# Designing an antibody against a DUF2188 protein

The target is a DUF2188 domain-containing protein from Methylobacteriaceae: MKFTISANTPDGPVAFQTGSPEAALDRARILADEEAQEVRVTDMHGRVYETDAFDGCFVRSQASSRLDPEPSS

The starting binder is an antibody Fv: VH: EVQLVQSGAEVKKPGSSVKVSCKASGYPFDMFYYSWVRQAPGQGLEWMGEINGYKLSAYYAQKFQGRVTITADESTSTAYMELSSLRSEDTAVYYCARATFVSRLFPYWGQGTLVTVSS VL: NFMLTQPHSVSESPGKTVTISCTRSSGSIDSKSLQWYQQRPGSAPTTVIYRGSKRPSGVPDRFSGSIDSSSNSASLTISGLKTEDEADYYCQSYDSSLRVAVFGGGTKLTVL

Backbone model:
Amino acid sequence: MKFTISANTPDGPVAFQTGSPEAALDRARILADEEAQEVRVTDMHGRVYETDAFDGCFVRSQASSRLDPEPSS
Amino acid sequence: EVQLVQSGAEVKKPGSSVKVSCKASGYPFDMFYYSWVRQAPGQGLEWMGEINGYKLSAYYAQKFQGRVTITADESTSTAYMELSSLRSEDTAVYYCARATFVSRLFPYWGQGTLVTVSS
Amino acid sequence: NFMLTQPHSVSESPGKTVTISCTRSSGSIDSKSLQWYQQRPGSAPTTVIYRGSKRPSGVPDRFSGSIDSSSNSASLTISGLKTEDEADYYCQSYDSSLRVAVFGGGTKLTVL
Repeated sequence: MKFTISANTPDGPVAFQTGSPEAALDRARILADEEAQEVRVTDMHGRVYETDAFDGCFVRSQASSRLDPEPSS
Repeated sequence: EVQLVQSGAEVKKPGSSVKVSCKASGYPFDMFYYSWVRQAPGQGLEWMGEINGYKLSAYYAQKFQGRVTITADESTSTAYMELSSLRSEDTAVYYCARATFVSRLFPYWGQGTLVTVSS
Repeated sequence: NFMLTQPHSVSESPGKTVTISCTRSSGSIDSKSLQWYQQRPGSAPTTVIYRGSKRPSGVPDRFSGSIDSSSNSASLTISGLKTEDEADYYCQSYDSSLRVAVFGGGTKLTVL
């Protein structure tokens, strides 16, 4: 299982990889707390999860349910 | 539990160099900026420079240009600050701090390292 | 580069209000990067205001920050002063175009 966490910083884009949804959420929350922009998590199937707010939740698209730490299959 | 743990106090002679370490824990090292700030006895805070932990690029205050080198080792999660050609006025507590990307707010500080420069 | 100028010291009685100023010497003061730190003797600084007016969790609402563009300055206001507020206070800003962070000279607050 592979997740890519990406964001924009003043010094350019960053991307990190991790093997679990819990680690991906932790990295995404850290980036948001550190003022990074456009924080996203992408799973190995190309599904993109965005932060709707800095409340520790990720939402797949703006109007749908919050990010599930374990990808559904 | 973010921690920034710095190396111990040092006593140095004028003209020598000092290298202070700052070991980060609780977070992935390569996701942050690290800054160095010093404070001479009874004086204010003075920003020395920073390093980007993921690109390893460093930027320095003009006052320290040519005397300070800031580096990092991702494999040990450690940032370093080396100050050369030491003078008595370099006697200070040296802090490392983690900085936010945009505002350069410093939410986390190391405990400080006293460097004393005396003959 | 630029400087941030603060008064060297201020004092006021418990229960009263004090304001500490921070004036930028050149270029415009930027509320998106203007912080205030409190420092007690022997300790590292701690944040009381960031990005001009925001309070970190755990900082009492009697601490407030503001920006006055016409005087090119920021202010830290502490109302309802308590003896525990006695400390040194620093403003700090980062200028992304110059790639430099700057601290003000610091203000010693005495509560008497």

The site includes a loop (Thr9 to Gly12), a strand (Pro13 to Phe16) and a helix that presents Arg27 and the hydrophobic Ile30 and Leu31. Acidic residues lie in the loop (Asp11) and around the helix's end (Asp33, Glu34, Glu35).

Binder residues carry H: for the heavy chain or L: for the light chain, each numbered sequentially; target residues have no prefix. Every structure and binding outcome here is computed, and none is measured.

## 1. H:S103K

H:Ser103, in CDR-H3, hydrogen-bonds to Glu35. Does a positive lysine suit this acidic patch?

Prediction: The mutant scores level with the running best, the starting design. The pose shifts, and the lysine meets Glu34 through a backbone hydrogen bond and packing, without forming a salt bridge.

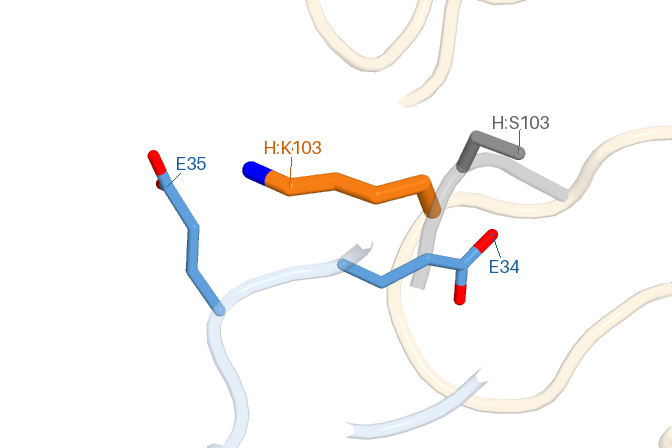
H:S103K near Glu34 and Glu35, with the old side chain gray, the new one orange and target residues blue. Each close-up shows one of several predicted models, with close polar atoms joined by dashes; the description keeps to bonds found in a majority of the models.

## 2. H:F101K and H:S103V

H:Phe101, in CDR-H3, contacts Thr9, Pro10, Leu31, Glu34 and Ala36, while H:Ser103 bonds to Glu35. What happens with lysine and valine in their places?

Prediction: The pair is predicted to impair binding. No reliable pose emerges, but placing a charge among largely nonpolar neighbors is a plausible cost.

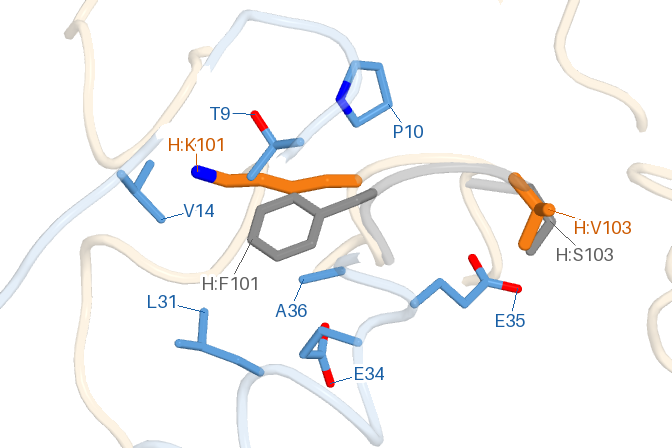
H:F101K and H:S103V overlaid on the earlier pose, near Pro10, Leu31 and Glu35.

## 3. H:M31L and L:R99K

H:Met31, in CDR-H1, lies against Phe16, Arg27, Ile30 and Leu31; L:Arg99, in CDR-L3, forms a salt bridge with Asp11. Do conservative swaps matter here?

Prediction: The score is about unchanged. The pose is uncertain, though retaining hydrophobicity at one position and charge at the other may suffice.

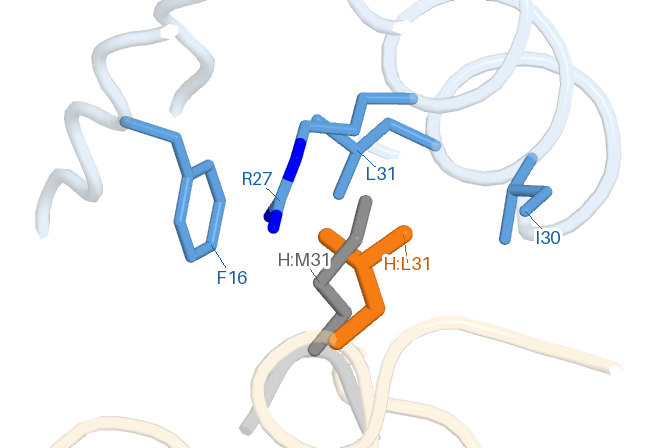
H:M31L beside Phe16, Arg27, Ile30 and Leu31.

## 4. H:F101V and H:V102Y

H:Phe101 reaches both loop and helix, and H:Val102 touches Pro10 and Glu35. Can the aromatic ring move one position along?

Prediction: This mutant is inferior by the score and has no dependable pose. Valine may fill too little space, tyrosine too much, or both.

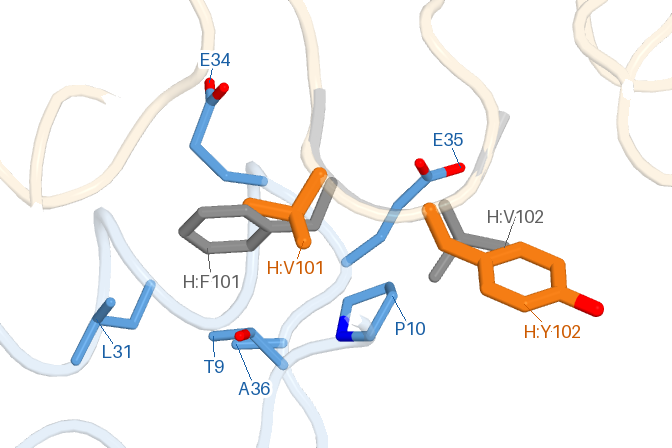
H:F101V and H:V102Y overlaid on the earlier pose, near Pro10, Leu31 and Glu35.

## 5. H:Y27W and H:M31D

H:Tyr27, in CDR-H1, rests on Ile30, part of the hydrophobic patch that H:Met31 covers. How do a larger ring and an acid fare?

Prediction: Together they score below the running best. Their contacts are unresolved; burying aspartate is probably costly, although tryptophan may contribute.

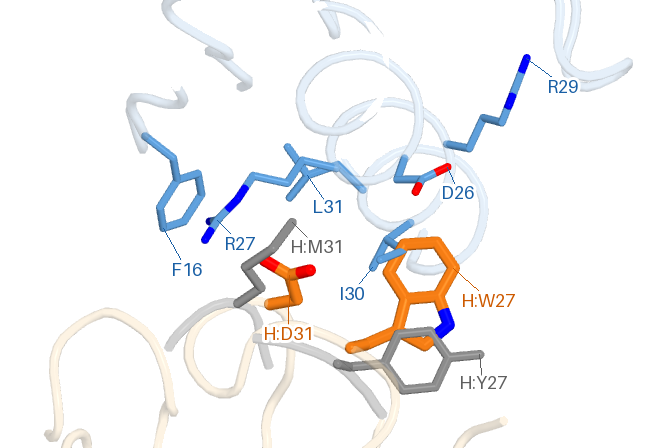
H:Y27W and H:M31D overlaid on the earlier pose, near Phe16, Arg27 and Ile30.

## 6. H:Y33H and H:V102K

H:Tyr33, in CDR-H1, hydrogen-bonds to Asp11, and H:Val102 meets Pro10 and Glu35. What do histidine and lysine change?

Prediction: The mutant roughly ties the running best. Histidine keeps the Asp11 bond, and lysine keeps Pro10 while losing Glu35, so enough of the old contact seems to survive.

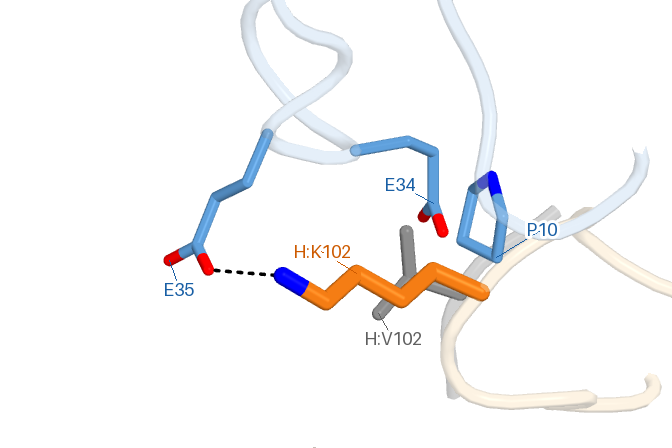
H:V102K near Pro10, Glu34 and Glu35.

## 7. H:F32R and H:T100N

H:Phe32, in CDR-H1, touches Ile30 and Glu34; H:Thr100, in CDR-H3, touches Glu34 and bonds to Glu35. Do arginine and asparagine suit these neighbors?

Prediction: Modelled binding stays about the same. Without a trustworthy pose, contacts cannot explain why.

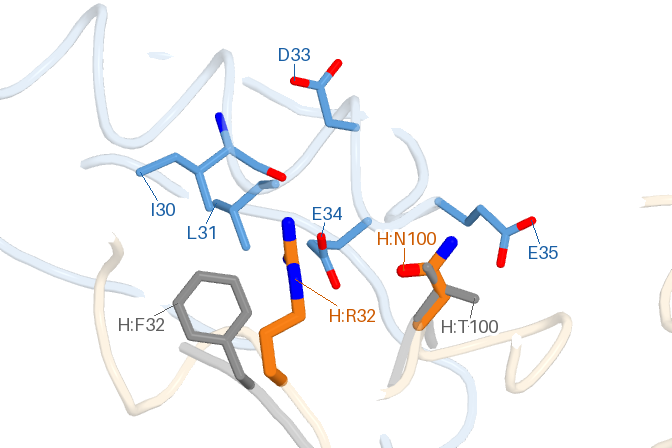
H:F32R and H:T100N overlaid on the earlier pose, near Ile30, Glu34 and Glu35.

## 8. H:V102H

H:Val102 sits against Pro10 and Glu35. What if histidine alone replaces it?

Prediction: The swap is predicted to impair binding, and the pose is uncertain. Since flexible lysine is tolerated in mutant 6, a rigid ring may be the difficulty, which would also fit mutant 4.

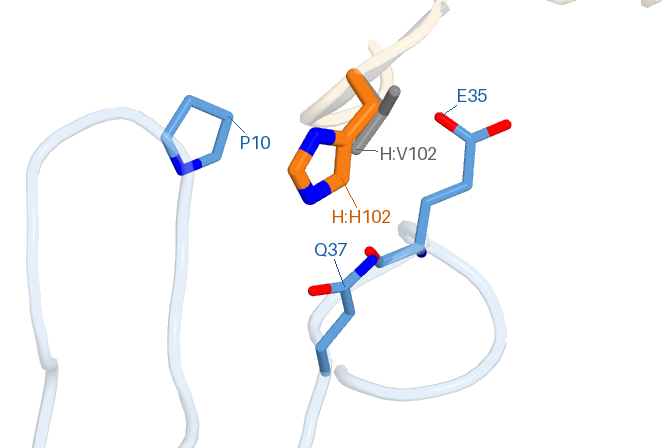
H:V102H near Pro10, Glu35 and Gln37.

## 9. H:S103I

H:Ser103 bonds to Glu35 through both backbone and side chain. Does losing its hydroxyl matter?

Prediction: The score hardly moves. The backbones of H:Ile103 and H:Val102 now bond to Glu34, which may compensate.

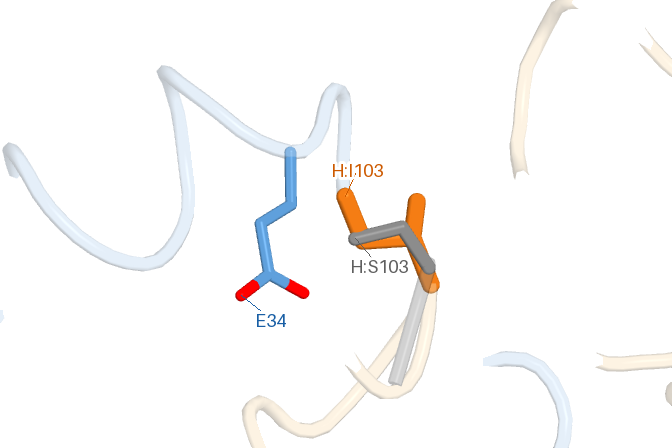
H:S103I beside Glu34.

## 10. H:M31L and H:T100N

H:Met31 covers Phe16 and the helix, and H:Thr100 contacts Glu34 and Glu35. How do these previously tried swaps behave together?

Prediction: They score on a par with the running best. Leucine keeps Phe16, Arg27 and Ile30 but misses Leu31, while asparagine bonds to Glu34. Both appear to be near-equivalent replacements.

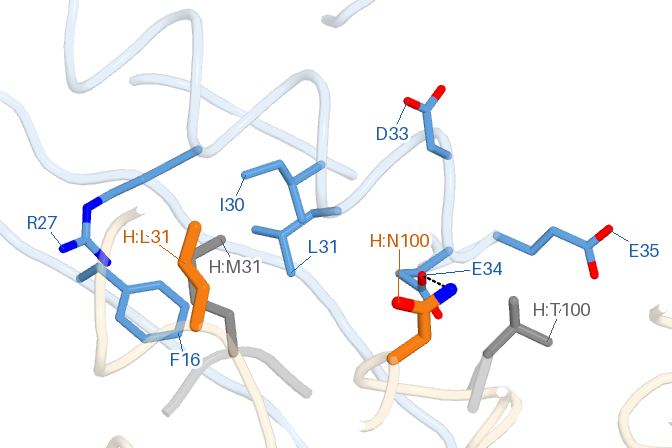
H:M31L and H:T100N near Phe16, Ile30, Leu31 and Glu34.

## 11. H:N52S

H:Asn52, in CDR-H2, only grazes Asp11. What does a smaller polar residue do?

Prediction: The mutant scores far above the starting design and becomes the running best. Serine itself makes no lasting target contact. Asp11 gains a hydrogen bond from L:Tyr94 and loses that from H:Tyr33, while the H:Val102 backbone bonds to Glu34. The benefit looks indirect: a shorter side chain may let the target settle differently. Later mutants carry H:N52S.

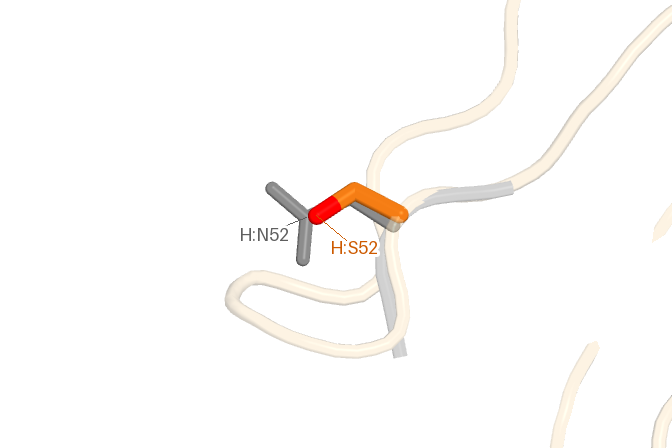
H:N52S, with no target residue close enough to draw.

## 12. H:V102T

H:Val102 now touches Pro10, Glu34 and Ala36. Does a hydroxyl on a similar frame matter?

Prediction: Expected binding is essentially unchanged. Threonine keeps those neighbors and bonds to the Glu34 backbone, suggesting that shape matters more than polarity here. Valine stays.

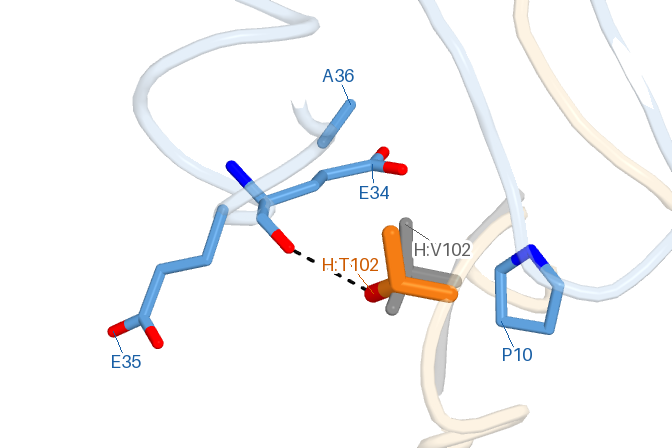
H:V102T among Pro10, Glu34, Glu35 and Ala36.

## 13. H:Y54D

H:Tyr54, in CDR-H2, lies along Val14, Ala15 and Phe16 and bonds to the Ala15 backbone. Can aspartate take its place?

Prediction: The mutant is inferior by the score. Aspartate only brushes Val14 and Phe16, and new hydrogen bonds elsewhere apparently cannot replace the ring's coverage of this nonpolar strand.

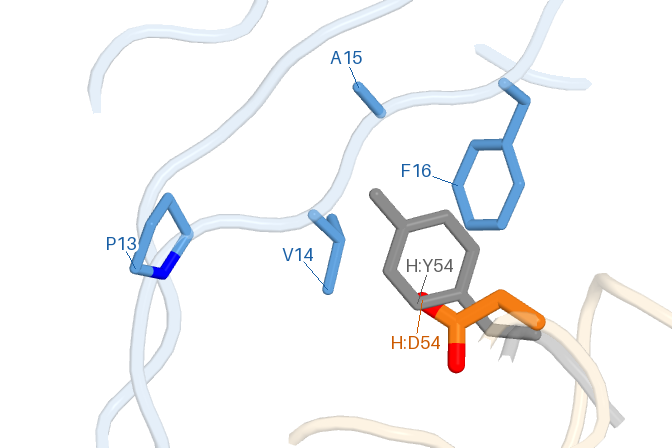
H:Y54D beside Pro13, Val14, Ala15 and Phe16.

## 14. H:K55Y and H:F101L

In the running best, H:Lys55 of CDR-H2 has no stable target contact, and H:Phe101 rests on Val14 and Phe16. What follows from tyrosine and leucine here?

Prediction: The pair is predicted to improve binding, and both swaps join the running best. Tyrosine lies against Gly12 and bonds to the backbones of Gly12 and Pro13. Leucine retains Val14 and Phe16, and H:Tyr33 regains its Asp11 bond. Tyrosine's new contacts are a plausible cause, but neither swap is tested alone.

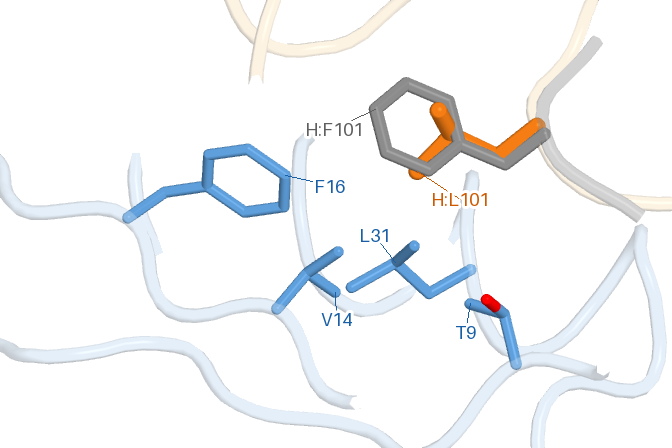
H:F101L near Thr9, Val14, Phe16 and Leu31.

## 15. H:Y55F and H:R104I

H:Tyr55 bonds to the target backbone, and H:Arg104, in CDR-H3, forms a salt bridge with Asp11. How do nonpolar replacements fare?

Prediction: They score far below the running best, with no reliable pose. Losing the hydroxyl, the charge or both probably leaves polar groups around the target's loop without partners.

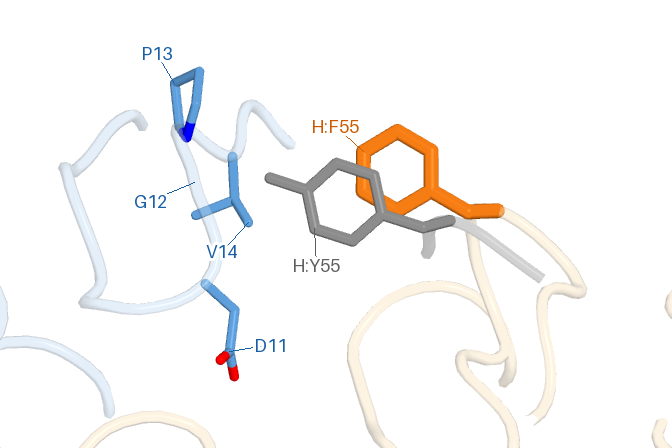
H:Y55F overlaid on the earlier pose, near Asp11, Gly12, Pro13 and Val14.

## 16. H:M31F

H:Met31 now contacts Phe16 and Arg27. Is there room for an aromatic ring?

Prediction: The mutant is superior by the score and becomes the running best. Phenylalanine keeps those contacts and reaches Ile30 and Leu31, while L:Tyr50 gains a bond to Asp33. The ring likely fills the hydrophobic patch between strand and helix more fully than methionine or leucine.

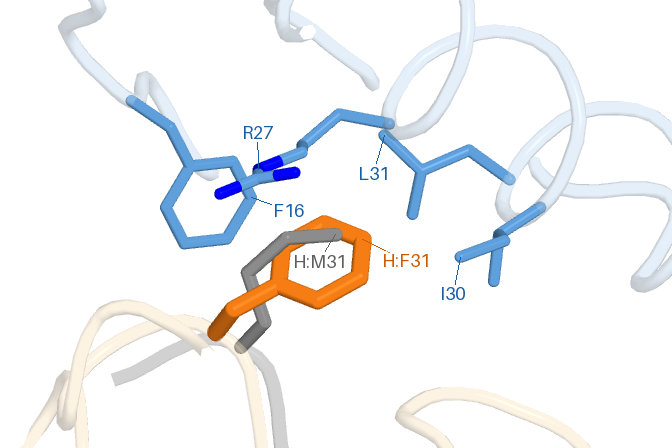
H:M31F beside Phe16, Arg27, Ile30 and Leu31.

## 17. H:Y27R and H:S103R

H:Tyr27 bonds to Asp26 and leans on Arg27 and Ile30; H:Ser103 bonds to Glu34. What do arginines do beside these acids?

Prediction: The pair is predicted to impair binding greatly. H:Arg27 forms a salt bridge with Asp26, and H:Arg103 with Glu35. However, the tyrosine's packing on the helix disappears, H:Leu101 leaves Thr9 and Val14, and L:Tyr50 loses its Asp33 bond. These losses seem to outweigh the charge pairs, though neither swap can be blamed alone.

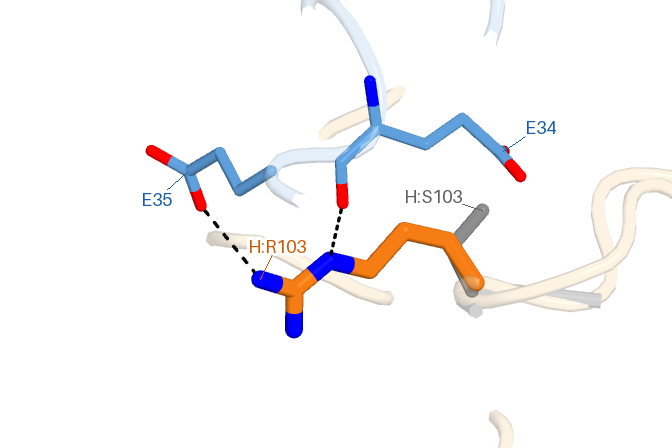
H:S103R beside Glu34 and Glu35.

## What this target wants

Mutant 16 is the overall best and scores far above the start, carrying H:M31F, H:N52S, H:K55Y and H:F101L: VH: EVQLVQSGAEVKKPGSSVKVSCKASGYPFDFFYYSWVRQAPGQGLEWMGEISGYYLSAYYAQKFQGRVTITADESTSTAYMELSSLRSEDTAVYYCARATLVSRLFPYWGQGTLVTVSS VL: NFMLTQPHSVSESPGKTVTISCTRSSGSIDSKSLQWYQQRPGSAPTTVIYRGSKRPSGVPDRFSGSIDSSSNSASLTISGLKTEDEADYYCQSYDSSLRVAVFGGGTKLTVL

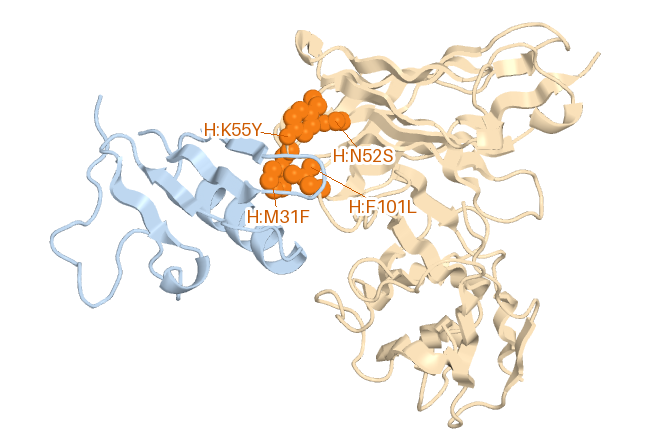
The final complex, with the target pale blue, the binder pale orange and side chains changed from the start as orange spheres.

The predictions favor broad nonpolar coverage of the strand and helix: phenylalanine at H:31, tyrosines at H:27 and H:54, and a sizeable hydrophobic residue such as leucine at H:101. Near the target's loop they favor a small serine at H:52 and, on evidence from paired swaps, a hydrogen-bonding tyrosine at H:55.

In the final model, the target's acids have polar partners. Asp11 meets H:Tyr33, H:Arg104 and L:Arg99. Asp33 meets L:Tyr50 and L:Lys54, and Glu35 meets L:Lys32 and L:Arg51. Glu34 bonds to H:Thr100, H:Val102 and H:Ser103, partly through their backbones, which may explain why several swaps there are neutral.

The predictions disfavor aspartate at H:54 and histidine at H:102. Paired swaps also caution, less certainly, against charges at H:31 or H:101, stripping the polar groups from H:Tyr55 and H:Arg104, and trading the ring at H:27 for a salt bridge.